Mutating a nanobody against an RNA polymerase alpha C-terminal domain

The surface that the nanobody covers combines an aromatic patch, formed largely by loops, with a helical stretch rich in glutamate. It belongs to a Paraburkholderia protein annotated as containing the C-terminal domain of the DNA-directed RNA polymerase alpha subunit, and the sequence used may be a single domain of that protein. Every structure here, and every gain, loss or neutral effect, is computed rather than measured.

Target sequence: MNGRVVEFERLESLGLPLRVENCLRSDGLWFIYELCERTEAELRTLRGMGDTSIRSIREALARRGLSLAQ

Starting nanobody: QVQLQESGGGLVQAGGSLRLSCAASGHISSIILTGWFRQAPGKEREFVGAINLATGRTSYADSVKDRFTISRDNAKNTVYLEMNNLKPEDTAVYYCAARLRIPLRGGRIVTYWYWGQGTQVTVSS

Predicted starting complex, target first:
Amino acid sequence: MNGRVVEFERLESLGLPLRVENCLRSDGLWFIYELCERTEAELRTLRGMGDTSIRSIREALARRGLSLAQ
Amino acid sequence: QVQLQESGGGLVQAGGSLRLSCAASGHISSIILTGWFRQAPGKEREFVGAINLATGRTSYADSVKDRFTISRDNAKNTVYLEMNNLKPEDTAVYYCAARLRIPLRGGRIVTYWYWGQGTQVTVSS
Repeated sequence: MNGRVVEFERLESLGLPLRVENCLRSDGLWFIYELCERTEAELRTLRGMGDTSIRSIREALARRGLSLAQ
Repeated sequence: QVQLQESGGGLVQAGGSLRLSCAASGHISSIILTGWFRQAPGKEREFVGAINLATGRTSYADSVKDRFTISRDNAKNTVYLEMNNLKPEDTAVYYCAARLRIPLRGGRIVTYWYWGQGTQVTVSS
């Protein structure tokens, strides 16, 4: 057991707003587990990644029982 | 450090087949996944498929699922992408990529993609 998200589950399955998804992909994030490795502070360094975007990410992860790294 | 050497790209007629190779060297114990991505002119890079090197499990993008196969030769530290029934829309630069597991100070572990140089695949109609 890898102890995290389902292996190979792709980022688009989270149903994020397209703008937010594109922002994450442009930073090289392809899988959900990659997103879960990031802290909020790390994500905020990306252009366009403000309070609304972070909220949508946290809500999408929470629907799966997941969270960002601390 | 890890090095990736891609090979096998070229020109092929529609309906044909091609096999790409990705040979890894250096600190290969840090590699958890090997993936194939592609980028066509004017488009964003897209996921093609990946293999977990510990388990052998594979995953593919829907657009290639029944036509492409990823396999490995552990003795050669090489991963292959076998592409069958190629179509003009498969034309792209194909990148081998390794997902590396990097321990940080304080016990936190992160992963990141290390990218090969890319190899051109052109499918003529």

Numbering runs sequentially along each chain, and residues belong to the nanobody unless marked as the target's. Initially, Leu33 in CDR1 and Ala50, Asn52 and Ser59 in CDR2 surround target Phe8. Framework residues Phe37, Arg45 and Phe47 lie against target Trp30, while CDR3 meets target Glu34, Glu37 and Glu42. Each candidate is made from, and compared with, the working design, the best so far.

(1) With p.Leu33Phe/p.Ala50Tyr, the nanobody is much less likely to bind, by the model. Both original side chains rest against target Phe8, whereas the candidate has no reliable placement on the target. Two added rings may overcrowd this space, although their effects cannot be separated. The starting sequence remains the working design.

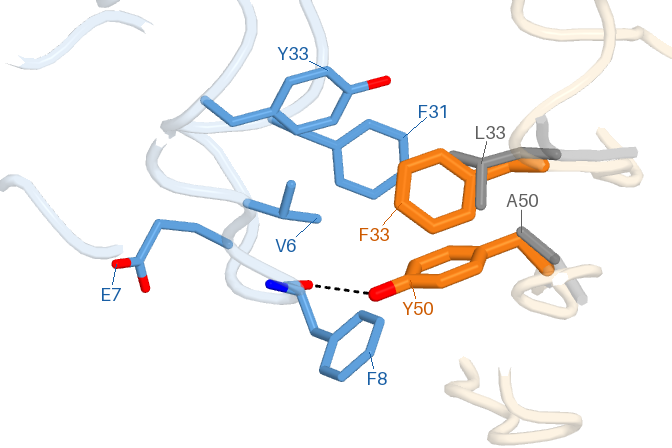
The p.Leu33Phe/p.Ala50Tyr mutations near target Phe8, Phe31 and Tyr33, with old side chains gray, new ones orange and target residues blue. In every panel, a dashed line is a polar contact in that particular model; the discussion ignores those that don't recur across predictions.

(2) The CDR3 mutation p.Arg101Tyr lowers the modelled likelihood of binding and is discarded. Neither side chain touches the target consistently, so the contacts offer no explanation. Removing a positive charge near an acidic surface is one possible cause.

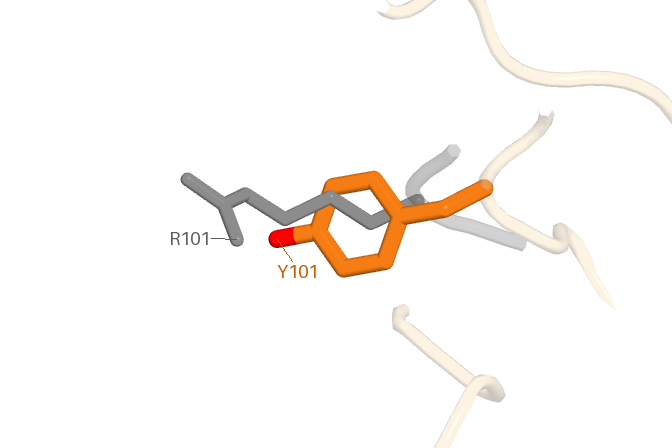
The p.Arg101Tyr mutation, with no target residue close enough to draw.

(3) The model finds p.Arg57Ala/p.Arg99Asn more likely to bind, and it becomes the working design. In CDR2, position 57 trades a salt bridge to target Glu7 for packing against target Phe8. In CDR3, position 99 gives up its salt bridges to target Glu34 and Glu37 and hydrogen-bonds to target Tyr33. Thr111 also gains contact with that tyrosine, and Trp113 with target Trp30. Shorter side chains may allow a closer fit, though neither mutation can be credited alone.

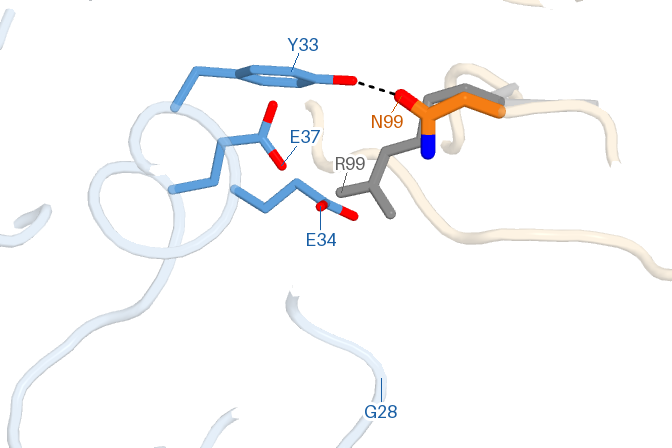
The p.Arg99Asn mutation beside target Tyr33, Glu34 and Glu37.

(4) Introducing p.Leu33Glu makes binding far less likely in the model. The leucine lies against target Phe8 and Tyr33; with glutamate, no dependable complex emerges. Burying a carboxylate among aromatic rings is probably too costly, and leucine stays.

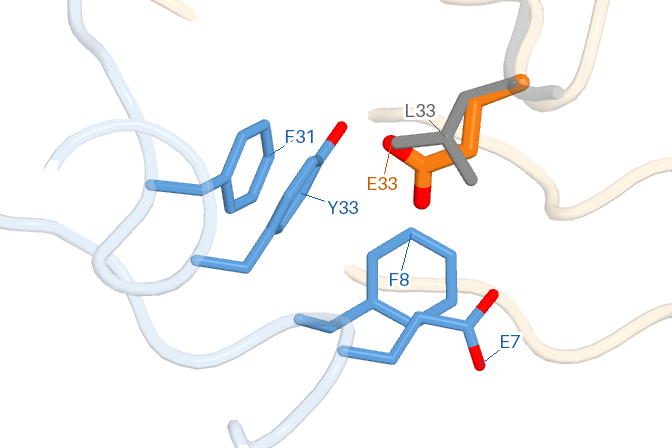
The p.Leu33Glu mutation laid onto the earlier design's pose, near target Phe8, Phe31 and Tyr33.

(5) For p.Ala50Asn/p.Arg108Thr, the predicted chance of binding falls sharply, and the pair is dropped. Ala50 only grazes target Phe8, while Arg108 in CDR3 hydrogen-bonds to the backbone of target Glu37 and forms a salt bridge with target Glu42. The candidate's position is uncertain, but threonine plausibly lacks the reach and charge to replace arginine.

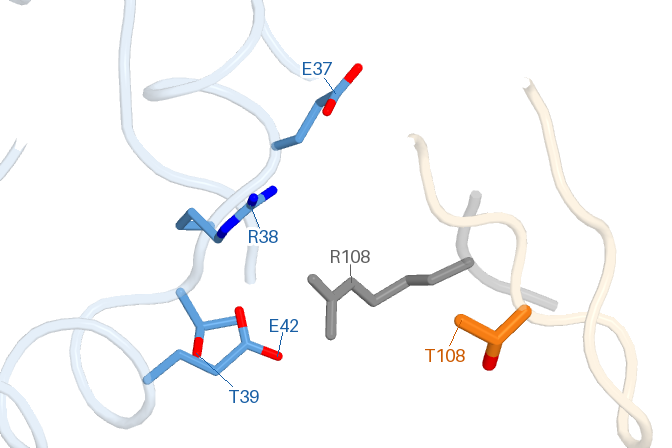
The p.Arg108Thr mutation laid onto the earlier design's pose, near target Glu37 and Glu42.

(6) Candidate p.Ala57Leu/p.Arg108Leu is much less likely to bind, by the model, and cannot be placed with confidence. It enlarges the alanine next to target Phe8 and removes the charged group that meets target Glu37 and Glu42. Either change could be responsible, and neither is kept.

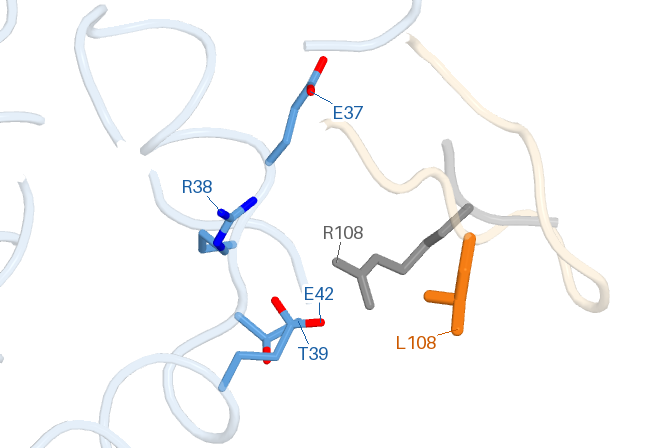
The p.Arg108Leu mutation near target Glu37, Arg38, Thr39 and Glu42.

(7) The single mutation p.Ala50Asp leaves the nanobody far less likely to bind, according to the model, with no trustworthy binding geometry. Alanine is retained despite its faint contact with target Phe8. Tyrosine, asparagine and aspartate here all accompany large losses, suggesting little room for a bigger or more polar group.

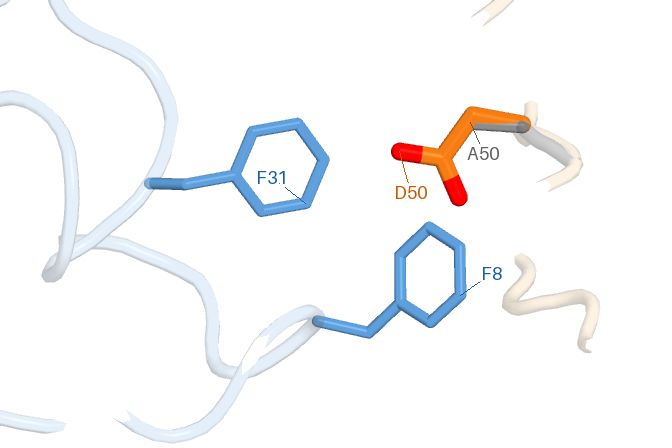
The p.Ala50Asp mutation laid onto the earlier design's pose, beside target Phe8 and Phe31.

(8) With p.Arg108Thr/p.Val110Ile in CDR3, binding is predicted to be less likely, so the working design stands. Arginine's bonds to target Glu37 and Glu42 and valine's packing on target Glu37 disappear without replacement. Thr111 also loses its backbone hydrogen bond to target Glu37, as though the loop loosens. The milder loss than in candidate 5 hints that Asn50 contributes there.

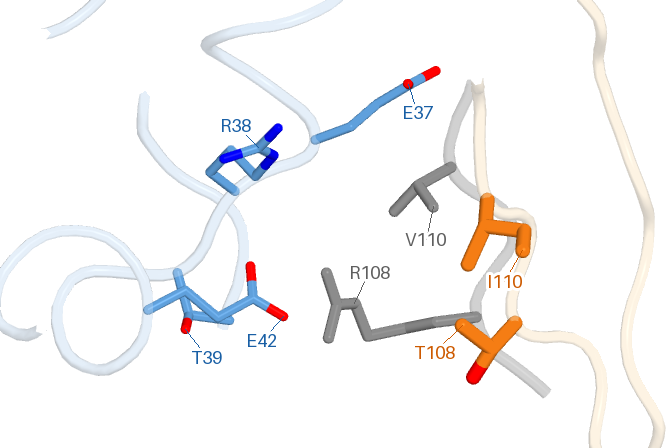
The p.Arg108Thr/p.Val110Ile mutations near target Glu37, Arg38 and Glu42.

(9) The model rates p.Ala57Phe/p.Asn99Met as less likely to bind, and it is set aside. Phenylalanine merely brushes target Phe8, where alanine packs against it. Methionine reaches target Phe31 and Glu34 but forfeits the hydrogen bond to target Tyr33, and Leu33 loses contact with that ring too. Added nonpolar bulk seems a poor exchange for the existing fit.

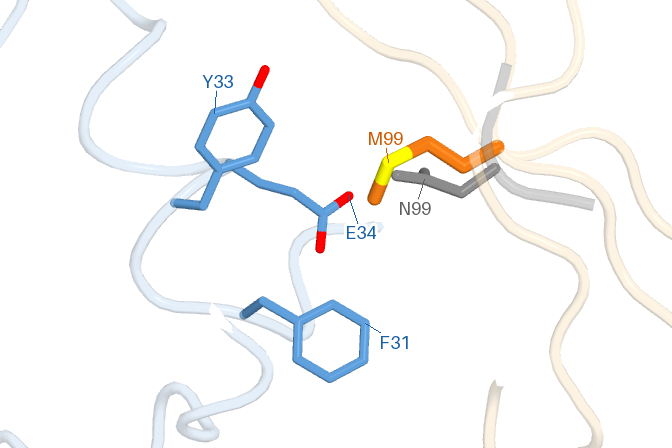
The p.Asn99Met mutation among target Phe31, Tyr33 and Glu34.

(10) After p.Val110Ala, the modelled likelihood of binding is essentially unchanged. Contact with target Glu37 fades, while Tyr112 picks up target Arg38 and Leu33 picks up target Phe31. Valine's packing appears dispensable, but with nothing gained, valine stays.

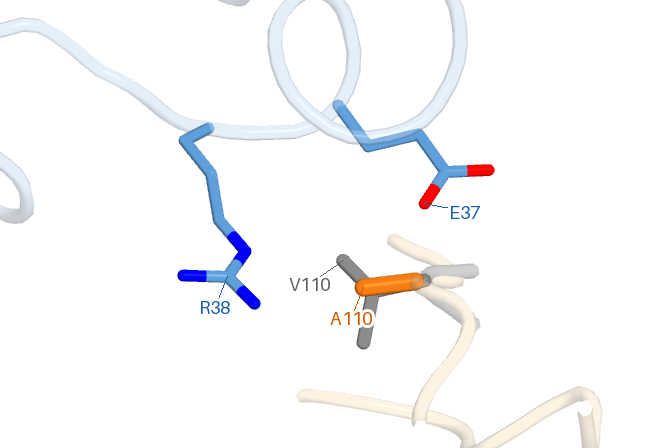
The p.Val110Ala mutation beside target Glu37 and Arg38.

(11) Combining p.Asn52His/p.Arg108Lys gives a candidate less likely to bind, by the model, and it is not adopted. Histidine still meets target Phe8 but loses asparagine's hydrogen bond to target Glu7. Lysine preserves the salt bridge to target Glu42 but not the bond to the backbone of target Glu37, where Thr111 also loses some of its hold. Charge alone may not replace arginine's branched hydrogen-bonding group, although histidine could account for the decline.

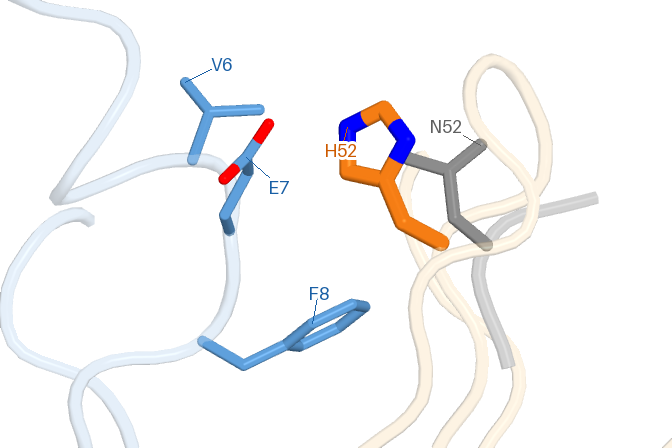
The p.Asn52His mutation near target Val6, Glu7 and Phe8.

(12) In CDR1, p.Ile28Arg/p.Thr34Val raises the predicted likelihood of binding, and both mutations are carried forward. Neither position has a lasting target contact before or after, and Leu33 actually stops packing against target Tyr33. The contacts do not explain the gain, which may involve loop shape or overall charge.

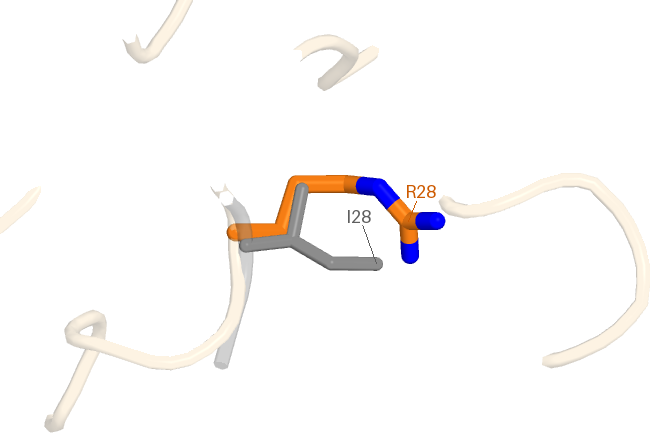
The p.Ile28Arg mutation, with no target residue near enough to show.

(13) Candidate p.Ile32Tyr is more likely to bind, by the model, and takes over as the working design. Where isoleucine in CDR1 makes no consistent contact, tyrosine hydrogen-bonds to target Glu7 and packs against it and target Tyr33. Leu33 regains target Tyr33, and Ala57 settles against target Phe8. A ring tipped with a hydroxyl seems well suited to these neighbouring aromatic and acidic groups.

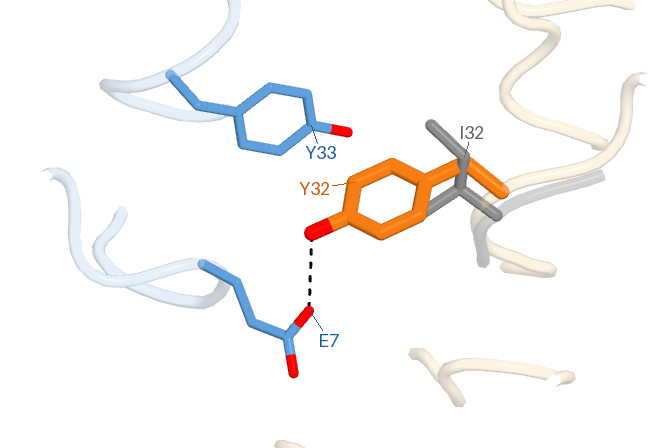
The p.Ile32Tyr mutation beside target Glu7 and Tyr33.

(14) With p.Val110Pro, the model finds binding about as likely as before, and the mutation is not retained. Valine now only skims target Glu37; proline skims it and target Arg38, while Arg108 gains contact with target Thr39. Tolerance of both alanine and proline suggests that position 110 is peripheral.

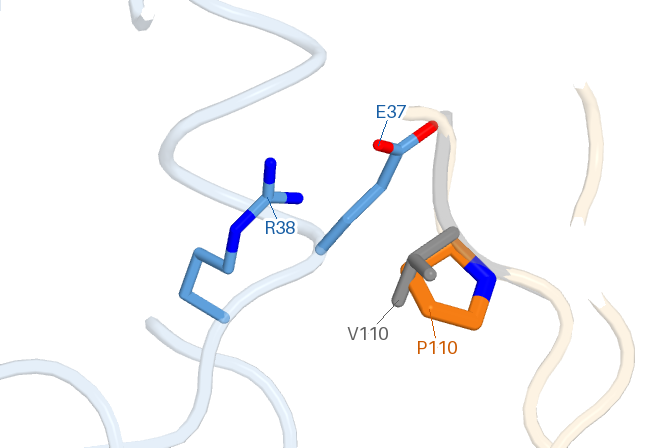
The p.Val110Pro mutation next to target Glu37 and Arg38.

(15) Binding becomes less likely in the model with p.Tyr32Asp/p.Asn99Leu, and the pair is rejected. Aspartate hydrogen-bonds to target Tyr33 but loses the ring's packing and all contact with target Glu7, whose charge may repel it. Leucine lies against target Tyr33 and Glu34 without asparagine's hydrogen bond. Leu33 and Thr111 also part from target Tyr33.

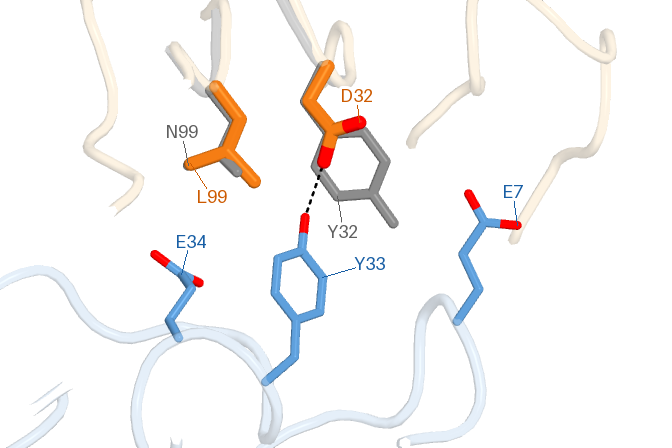
The p.Tyr32Asp/p.Asn99Leu mutations near target Glu7, Tyr33 and Glu34.

(16) For p.Ile51Phe/p.Thr111Ser, the model again finds binding less likely, leaving the working design intact. Position 51 in CDR2 loses a marginal contact with target Phe8. Serine keeps threonine's hydrogen bonds to target Glu37 and adds a backbone bond to target Arg38, but no longer packs against target Tyr33 or Glu37. Threonine's methyl group may therefore matter, though the phenylalanine could also be responsible.

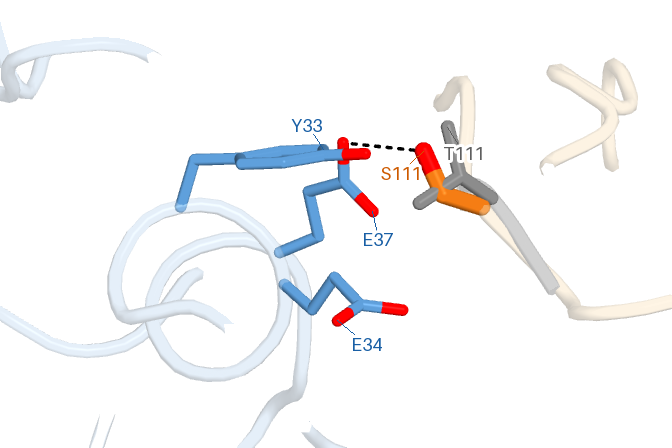
The p.Thr111Ser mutation near target Tyr33, Glu34 and Glu37.

(17) The pair p.Thr58Val/p.Thr111Val reduces the computed likelihood of binding and is not kept. Position 58 in CDR2 grazes target Phe8 either way. Val111 packs against target Glu34 and Glu37, but the hydrogen bonds to the latter vanish, as does contact with target Tyr33. Here, as in candidate 16, Arg101 gains a salt bridge to target Glu37 without offsetting the loss. Together, these candidates suggest that both threonine's hydroxyl and its methyl are useful at position 111.

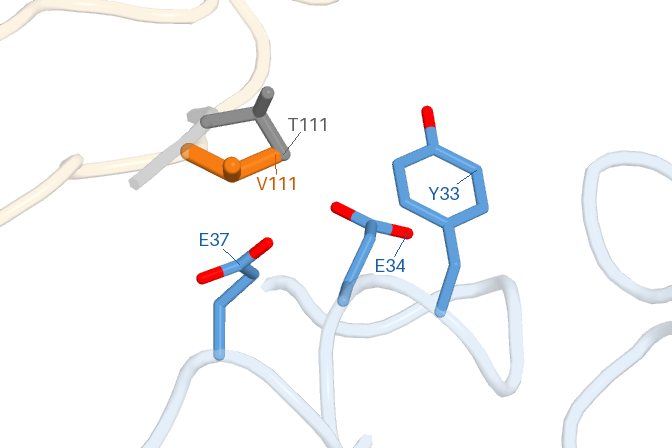
The p.Thr111Val mutation beside target Tyr33, Glu34 and Glu37.

(18) Candidate p.Ser59His is neither more nor less likely to bind, by the model. Histidine maintains serine's contact with target Phe8 and extends to target Arg10. This spot seems to have room for a ring without rewarding it, and serine remains.

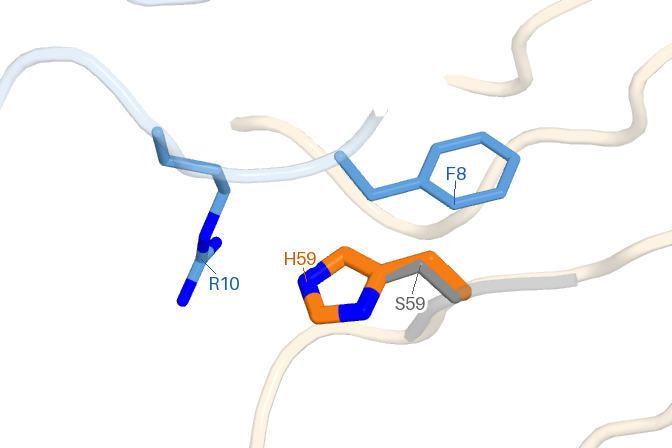
The p.Ser59His mutation near target Phe8 and Arg10.

The best design overall is candidate 13, which carries p.Ile28Arg/p.Ile32Tyr/p.Thr34Val/p.Arg57Ala/p.Arg99Asn. By the model, it is far more likely to bind than the starting nanobody, and its interface is predicted with confidence.

Final sequence: QVQLQESGGGLVQAGGSLRLSCAASGHRSSIYLVGWFRQAPGKEREFVGAINLATGATSYADSVKDRFTISRDNAKNTVYLEMNNLKPEDTAVYYCAANLRIPLRGGRIVTYWYWGQGTQVTVSS

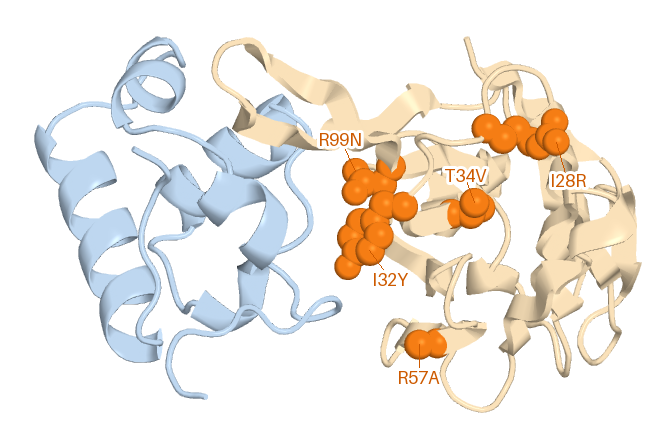
The whole final complex, with the target pale blue, the nanobody pale orange and side chains that differ from the start as orange spheres.

Around target Phe8 and Tyr33, the predictions favor a close fit: leucine at position 33, alanine at 50 and 57, and a short polar asparagine at 99, although the preferences at 57 and 99 rest on paired mutations. Target Glu7 is best served by hydrogen bonds from Tyr32 and Asn52. At target Glu37 and Glu42, the favored partners are Arg108, with its reach, charge and hydrogen bonding, and Thr111, which both bonds and packs. Phe37, Arg45, Phe47, Trp113 and Trp115 cover target Trp30 but remain untested. Positions 59 and 110 tolerate some variation, while Arg28, Val34 and Arg101 are favored for reasons the contacts leave open. The predictions argue against acidic or bulky side chains at positions 33 and 50, against replacing Arg108, and against assuming that an extra salt bridge makes a better design.